The binder, a nanobody, covers a surface of strands and neighboring loops on a DUF551 domain-containing protein from Hyphomicrobiales. Hydrophobic side chains sit there among histidines and aspartates. Every structure and binding change described here is computed by a model, not measured.

Target sequence: MWNPIASAPSGPNLQLAVFDQDGVHVLVFPCRKEPMGWKNAATGARVDVHPTHWRPWDPDKSDWDPMQNSH

Starting nanobody: EVQLVESGGGLVQAGGSLRLSCAASGSTSGFLQMGWYRQAPGKQRVVVASISSEGRTLYSNSVKGRFTISRDNAKNTVYLQMNSLKPEDTAVYYCWLLTNRPSKYWGQGTQVTVSS

Here is the predicted structure of the unmutated complex.
């Protein structure tokens, strides 16, 4: 389940996505909310994308299947 | 400012294999993620496999165990090894790149046709 980015919490690791006219573009690394944007929680590198949605990062569930989320 | 050049598509019999390549040229500083999408006729473009700059991978369930995404040491080229191909894998395969500015780049696509 994807949540609108405006509701993203500070603190926990999140999985981010960009929804646009081409589809759902999932970032496959954990991200963390920062005062000035986002960081890759695994590497510490700055992530300067404009995410539209988030969900909790699940380290045991690194798979992504857009077709199964509709069940 | 980034160009993606795909190669390796073609016609193959079911059960066969193909290896797709995608070379990125131009300004790739801030590289975050590369991957492959595919679009079958009359369907939406959907993700097949993705790989991050640190090597994390993600596969759609329809291709797990059959396809493998990898990067070479140049870090600007990504590959998709496609094994045990099925007619349902027939599609135009698009390379995709996400950079930190944030820019999304698509290749022109390469046709993969799997005959029974």
């Amino acid at each position: 389940m994807w949540n609108p980015i405006a509701s993203a919490p500070s603190g926990p690791n999140l999985q981010l996505a960009v929804f646009d006219q081409d589809g759902v573009h999932v970032l496959v690394f954990p991200c963390r909310k920062e005062p000035m944007g986002w960081k890759n929680a695994a590497t510490g590198a700055r992530v300067d994308v404009h995410p539209t949605h988030w969900r909790p990062w699940d380290p045991d569930k690194s798979d992504w299947d857009p077709m199964q989320n509709s069940h | 400012e980034v160009q993606l050049v795909e190669s390796g598509g073609g016609l193959v019999q079911a059960g066969g294999s193909l290896r797709l390549s995608c070379a990125a040229s131009g300004s790739t500083s801030g590289f975050l993620q590369m991957g492959w999408y595919r679009q079958a006729p009359g369907k939406q473009r959907v993700v097949v496999a993705s790989i991050s700059s640190e090597g994390r991978t993600l596969y759609s369930n329809s291709v797990k165990g059959r396809f493998t995404i990898s990067r070479d040491n140049a870090k600007n080229t990504v590959y998709l090894q496609m094994n045990s191909l099925k007619p349902e894998d027939t599609a135009v395969y698009y390379c995709w790149l996400l950079t930190n500015r944030p820019s999304k780049y698509w290749g022109q696509g390469t046709q993969v046709t799997v005959s029974s």

Numbering runs sequentially along each chain, without an antibody scheme. Each step mutates the current lead, meaning the best design so far, and is compared with it.

## Step 1: Asn100Pro

Asn100Pro, in CDR3, is predicted to diminish binding. The asparagine hydrogen-bonds to the backbone of target Arg46 and Asp48 and rests against target Val47 and Asp48. The variant cannot be placed reliably, plausibly because proline lacks the amide for those bonds and constrains the loop. The starting design remains the current lead.

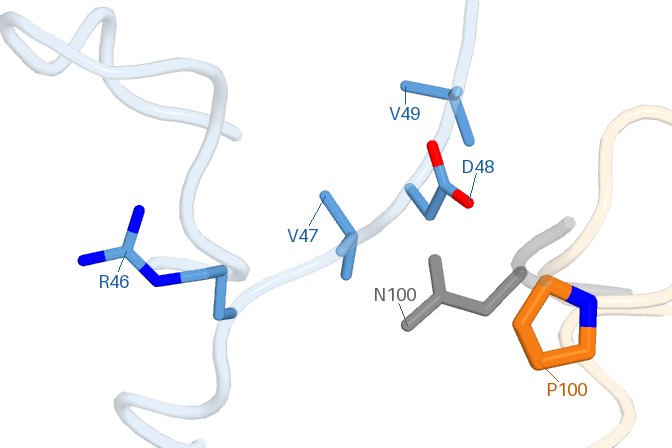
Asn100Pro beside target Arg46, Val47, Asp48 and Val49, with the old side chain gray, the new one orange and target residues blue. Each close-up shows one of several predicted models, with close polar atoms joined by dashes; a bond that most other predictions lack is treated as absent in the text.

## Step 2: Arg101Ala

The predicted effect of Arg101Ala is neutral. This CDR3 arginine only grazes target Asp48, while alanine makes a backbone-to-backbone hydrogen bond with it. The positive charge seems dispensable despite the nearby acid. The mutation is not kept.

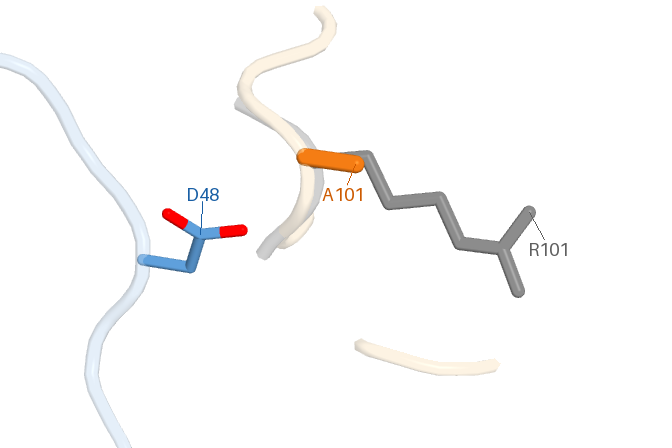
Arg101Ala with target Asp48.

## Step 3: Tyr59Lys

Tyr59Lys, in CDR2, leaves predicted binding about the same. Tyrosine brushes target Trp64, and lysine brushes target Asp63 and Trp64 without forming a salt bridge. The position looks peripheral, and tyrosine stays.

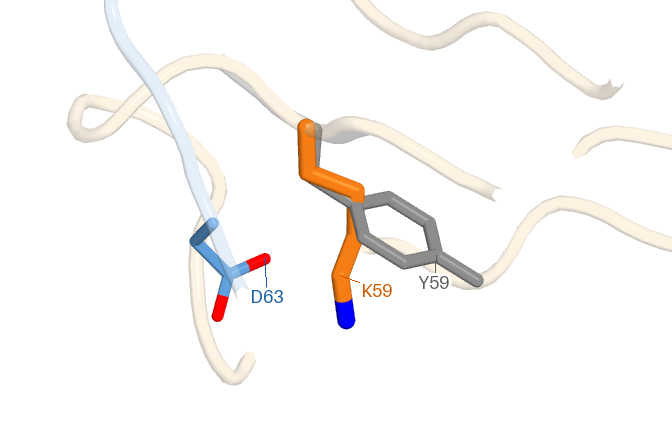
Tyr59Lys with target Asp63.

## Step 4: Gln33Tyr

Gln33Tyr is predicted to diminish binding sharply. The CDR1 glutamine hydrogen-bonds to the backbone of target Val26 and Val28 and lies against Val28. Tyrosine yields no dependable model of the complex; its ring probably can neither fit this space nor reproduce the amide's bonds. Glutamine is retained.

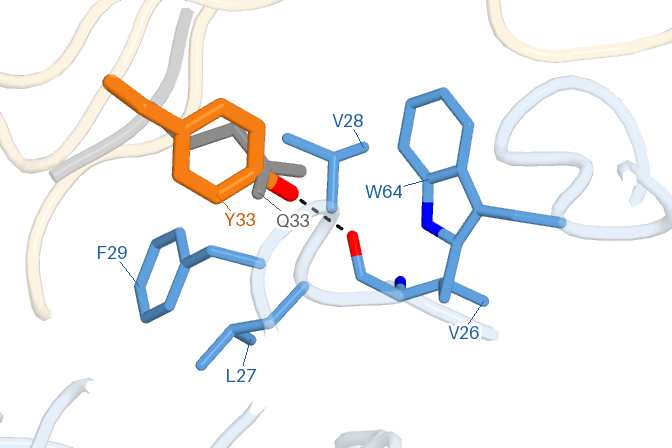
Gln33Tyr among target Val26, Leu27, Val28, Phe29 and Trp64.

## Step 5: Ser50Leu

Ser50Leu is predicted to boost binding. The small CDR2 serine hardly reaches target Val28, whereas leucine packs against it. Covering that nonpolar side chain with another is the likely benefit. This variant becomes the current lead.

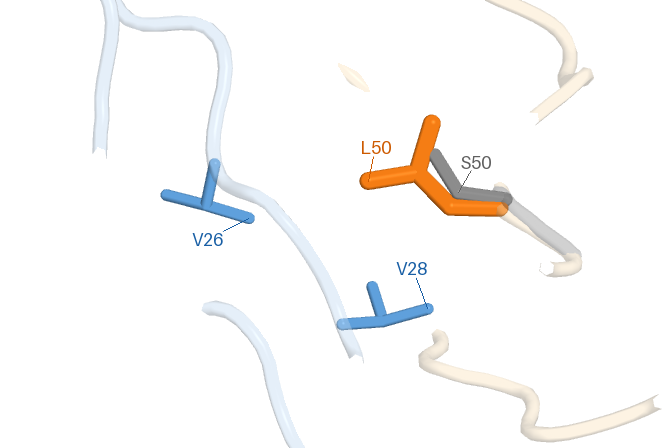
Ser50Leu with target Val26 and Val28.

## Step 6: Arg101Ser

With Arg101Ser, predicted binding is essentially unchanged. Serine replaces a glancing contact with a hydrogen bond to target Asp48, and binder Ser103 now meets target Val49. A bond at this edge may gain little over bonding to water. The current lead stands.

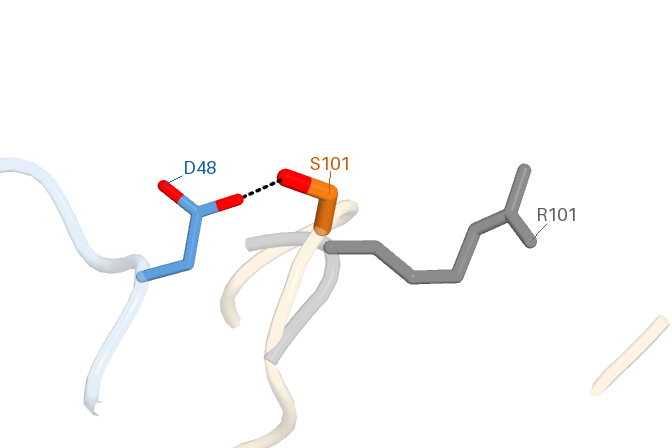
Arg101Ser with target Asp48.

## Step 7: Arg101Ala/Lys104Met

For Arg101Ala/Lys104Met, both in CDR3, the predicted effect is positive. Position 104 trades a salt bridge with target Asp20 for packing against the strand residues Val18 and His25. Ala101, like the arginine, only skims target Asp48, which binder Pro102 now contacts.

Since Arg101Ala alone was neutral in an earlier background, methionine is the likelier source of the gain, perhaps because nonpolar burial outweighs an exposed charge pair. Both mutations are carried forward.

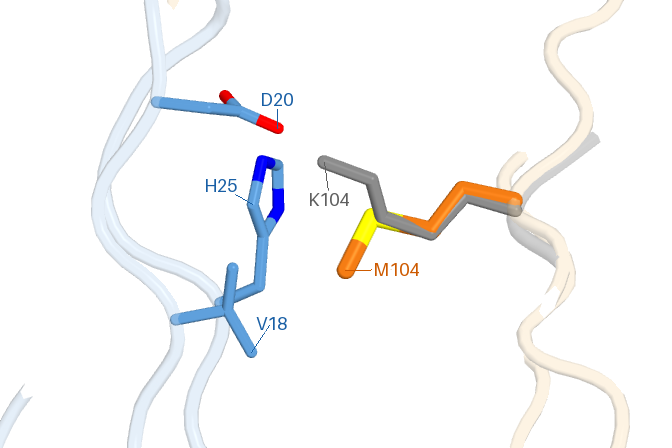
Lys104Met with target Val18, Asp20 and His25.

## Step 8: Leu58Gly

Leu58Gly, in CDR2, is predicted to boost binding. Leucine packs against target Val28 and Pro66, while glycine has only faint contact with target Val28, Asp63 and Trp64. Packing also lapses between binder Gln33 and target Val28, and between binder Pro102 and target Asp48. These losses do not explain the gain, though glycine may relieve crowding or free the backbone. It joins the current lead.

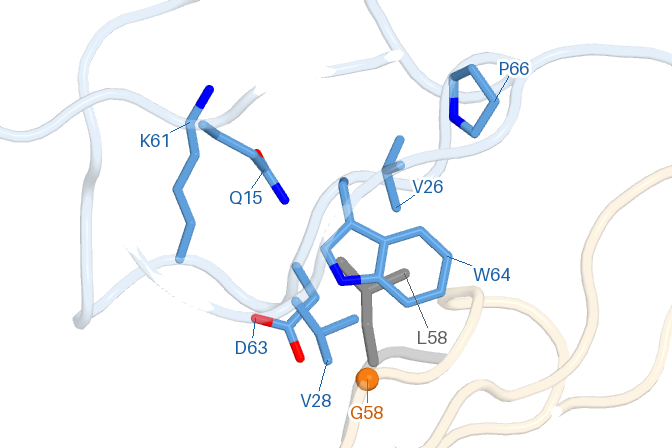
Leu58Gly with nearby target residues, including Val28, Asp63, Trp64 and Pro66.

## Step 9: Thr28Ile

The predicted effect of Thr28Ile is positive. Neither side chain at this CDR1 position contacts the target consistently. Elsewhere, binder Val47 and Leu50 gain packing against target Met67, binder Lys64 forms a salt bridge with target Asp65, and binder Gln33 leaves target Phe29. Any benefit appears indirect, and the contacts do not show how it arises. Isoleucine is kept.

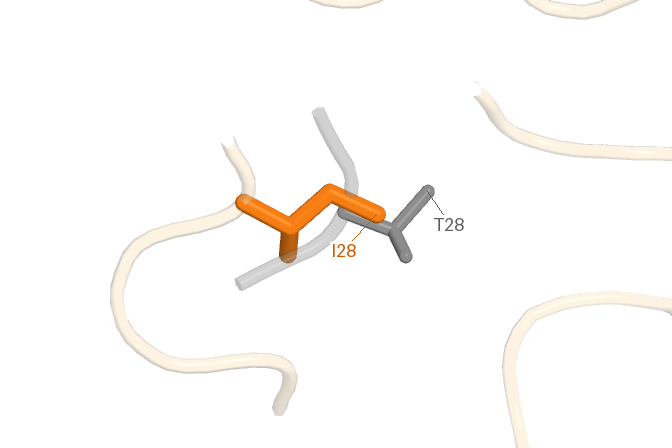
Thr28Ile, with no target residue close enough to be drawn.

## Step 10: Thr57Ile

Thr57Ile makes no appreciable difference to predicted binding. This CDR2 position has no lasting target contact with either residue, so the added hydrophobic surface seems to lack a partner. Binder Gln33 regains target Phe29 and binder Pro102 regains target Asp48, to no evident benefit. Threonine stays.

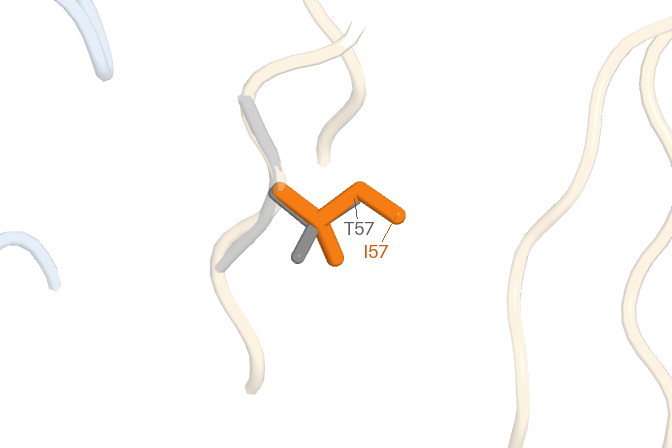
Thr57Ile, with no target residue near enough to show.

## Step 11: Gly58Pro/Leu98Met

Together, Gly58Pro/Leu98Met are predicted to diminish binding greatly. Proline packs against target Val28, which glycine only grazes. In CDR3, methionine keeps leucine's contact with target Val49 and adds Leu27. Binder Leu32 gains target Phe29, but binder Gln33, Ser52 and Arg56 lose their packing on target Leu27, Phe29 and Val28, respectively.

A stiffer CDR2 or a longer side chain at 98 could disturb the fit, and this step cannot separate them. Neither mutation is kept.

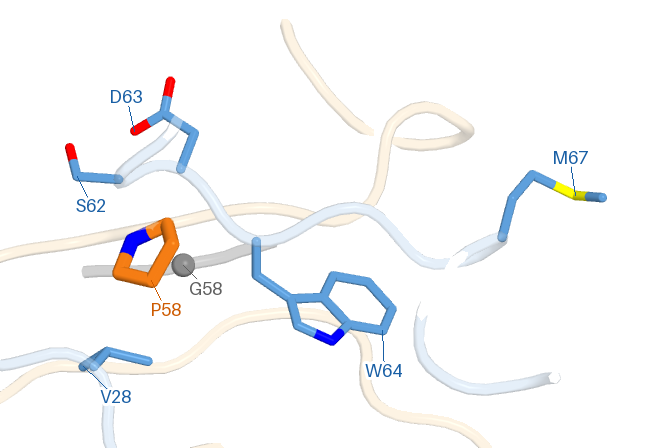
Gly58Pro with target Val28, Ser62, Asp63, Trp64 and Met67.

## Step 12: Asn100Ser

Asn100Ser has a strongly negative predicted effect. Serine only brushes target Arg46 and Asp48, apparently too short to make asparagine's bonds to their backbone. Binder Pro102 also loses target Val49 and His50, and binder Trp106 loses its hydrogen bond to target Asp22. New packing by binder Leu32 and Arg56 does not compensate. Read with step 1, this suggests the amide anchors CDR3, and Asn100 stays.

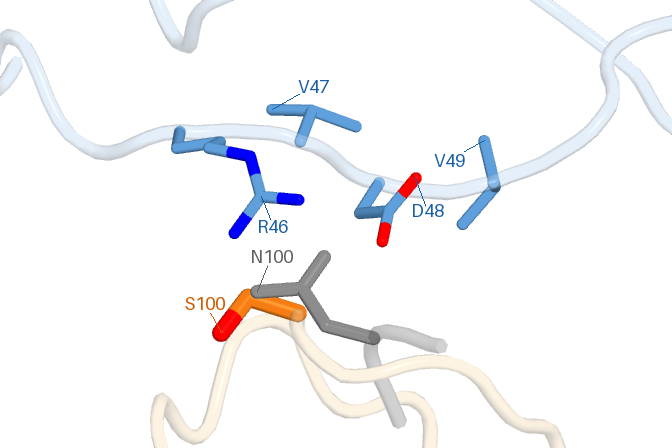
Asn100Ser beside target Arg46, Val47, Asp48 and Val49.

## Step 13: Leu98Asp

Leu98Asp is predicted to diminish binding severely. Leucine sits against target Val49, and with aspartate the model finds no convincing arrangement. Burying a carboxylate beside nonpolar residues would be costly, as nothing replaces the water it sheds. The mutation is dropped.

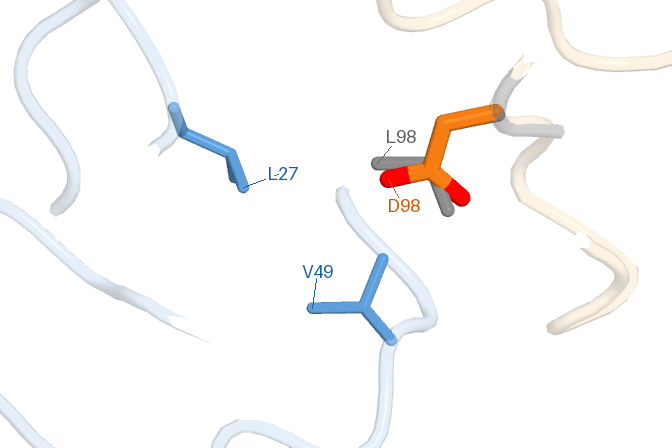
Leu98Asp laid onto the earlier design's pose, with target Leu27 and Val49.

## Step 14: Thr99Ser

For Thr99Ser, in CDR3, the predicted effect is negligible. Threonine has no consistent target contact, and serine just reaches target Asp48. Binder Gln33 and Pro102 pick up the same contacts as in step 10, again without benefit. Threonine's methyl group seems to matter little, and the current lead is unchanged.

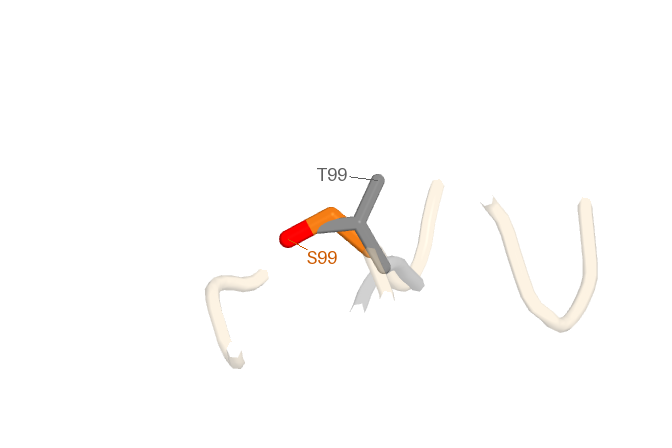
Thr99Ser, with no target residue within drawing distance.

## Step 15: Ala101Ser

Predicted binding holds level with Ala101Ser. Both residues make only marginal contact with target Asp48. Arginine, alanine and serine thus look interchangeable here, and alanine remains.

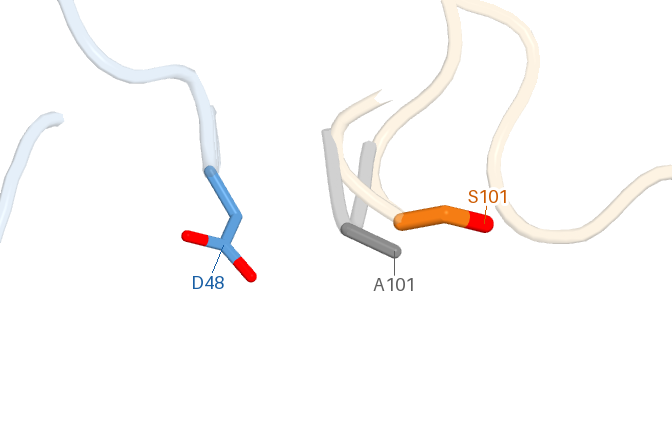
Ala101Ser with target Asp48.

## Step 16: Gly58Tyr/Tyr59Ile

The predicted effect of Gly58Tyr/Tyr59Ile is strongly negative. Tyr58 packs against target Trp64, while position 59 loses its light touch on target Met67. Binder Gln33 gains target Val28, and binder Val47 shifts from target Met67 to Pro66. Binder Leu50 also loses Met67, and the salt bridge from binder Lys64 to target Asp65 disappears.

Bulk at 58 may displace this target loop, which would fit step 8, but Ile59 could be responsible too. Both mutations are discarded.

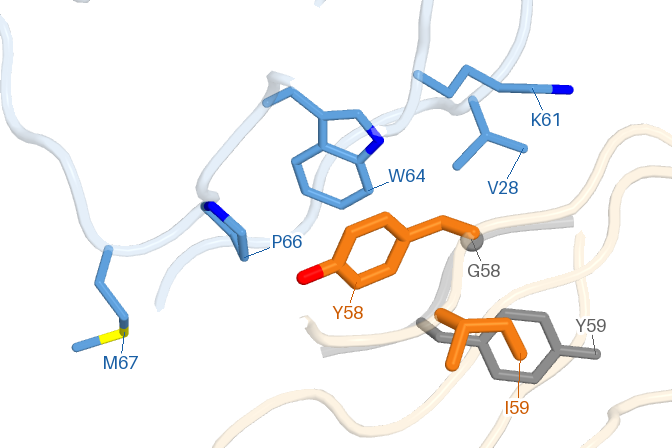
Gly58Tyr/Tyr59Ile with target Val28, Lys61, Trp64, Pro66 and Met67.

## Step 17: Leu98Tyr

Leu98Tyr is predicted to diminish binding substantially. Tyrosine keeps target Val49 and also reaches Leu27. Binder Gln33 gains target Phe29 and binder Val47 gains target Pro66, but binder Leu50 loses target Met67 and binder Arg56 loses target Pro30. The larger ring may shift the whole nanobody. With step 13, this suggests a site that needs both nonpolar character and the right size, so leucine stays.

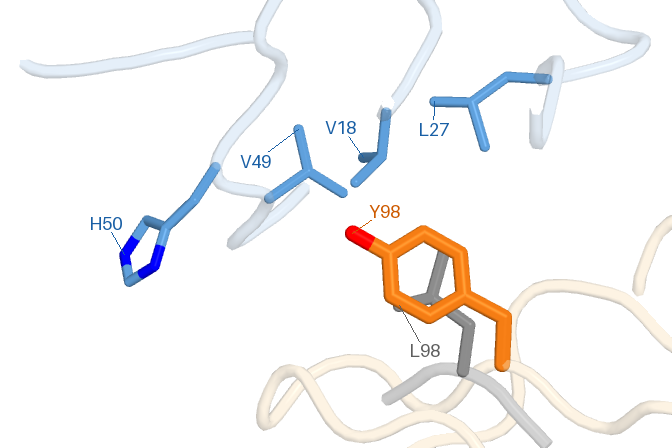
Leu98Tyr among target Val18, Leu27, Val49 and His50.

## Step 18: Gln33Asp

Gln33Asp has a large negative predicted effect. In the current lead, glutamine bonds to the backbone of target Val26 and Val28 and leans on Leu27. The aspartate variant has no trustworthy placement. It is shorter, charged and unable to donate a side-chain hydrogen bond, any of which could matter. It is not adopted.

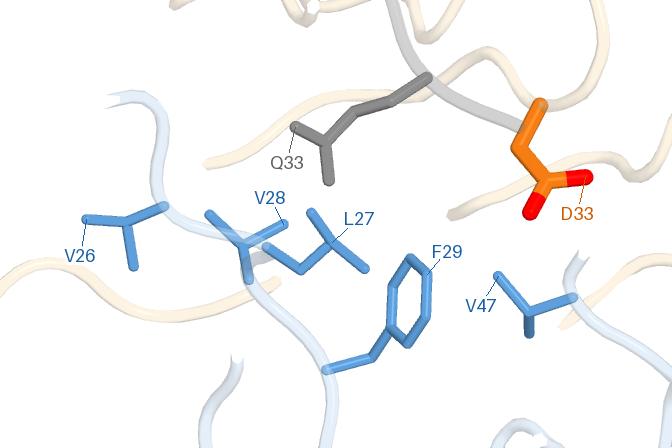
Gln33Asp among target Val26, Leu27, Val28, Phe29 and Val47.

## Step 19: Gln33Met

Gln33Met is predicted to diminish binding markedly. Methionine packs against target Leu27, Val28 and Phe29 but loses glutamine's hydrogen bonds to the target backbone. Binder Asn61 gains target Asp63, while the contacts with target Met67 and the salt bridge to target Asp65 vanish. Because methionine is close to glutamine in size, the missing amide is the best explanation, and it also fits tyrosine and aspartate. Gln33 stays.

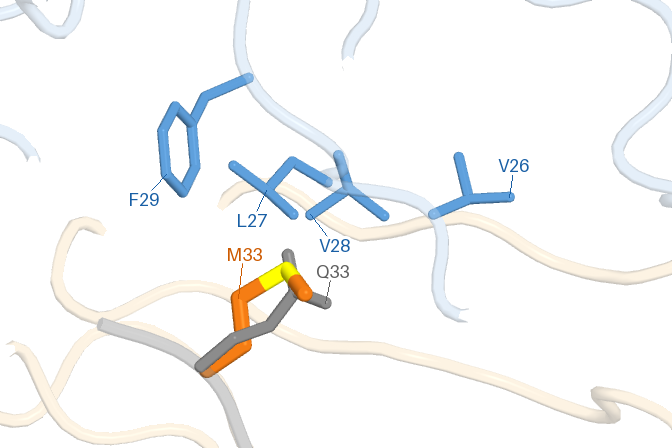
Gln33Met with target Val26, Leu27, Val28 and Phe29.

## The resulting design

The best design overall comes from step 9 and carries Thr28Ile/Ser50Leu/Leu58Gly/Arg101Ala/Lys104Met. It is predicted to bind far better than the start, and its interface is modelled with confidence.

Final nanobody: EVQLVESGGGLVQAGGSLRLSCAASGSISGFLQMGWYRQAPGKQRVVVALISSEGRTGYSNSVKGRFTISRDNAKNTVYLQMNSLKPEDTAVYYCWLLTNAPSMYWGQGTQVTVSS

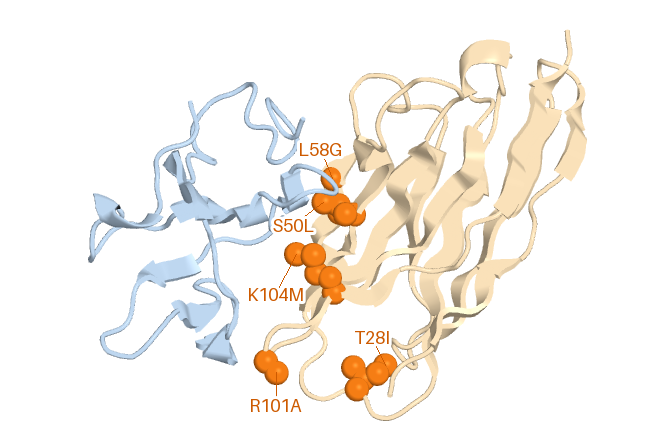
The final complex, with the target pale blue, the binder pale orange and side chains that differ from the start as orange spheres.

## What this target wants

The predictions favor amide side chains that bond to the target's backbone: binder Gln33 at target Val26 and Val28, and binder Asn100 at target Arg46 and Asp48. Around these they favor medium-sized nonpolar residues, with binder Leu98 on target Val49, Leu50 on target Val28 and Met67, and probably Met104 on target Val18 and His25. Glycine is preferred to leucine at binder position 58, and isoleucine to threonine at 28, for reasons the contacts leave open.

Binder Tyr37, Trp96 and Trp106 gather around target His25, binder Glu54 bonds to target Asn40, and binder Arg56 covers target Val28 to Pro30. These persist from the start but are untested. Binder positions 57, 99 and 101 tolerate the single mutations tried, as does 59 with lysine.

The predictions argue against replacing either amide and against charge or aromatic bulk at binder position 98. Proline or tyrosine at 58 deserves caution, though each was tried only in a pair. Extra packing is not predicted to help when it costs the backbone hydrogen bonds or disturbs the fit elsewhere.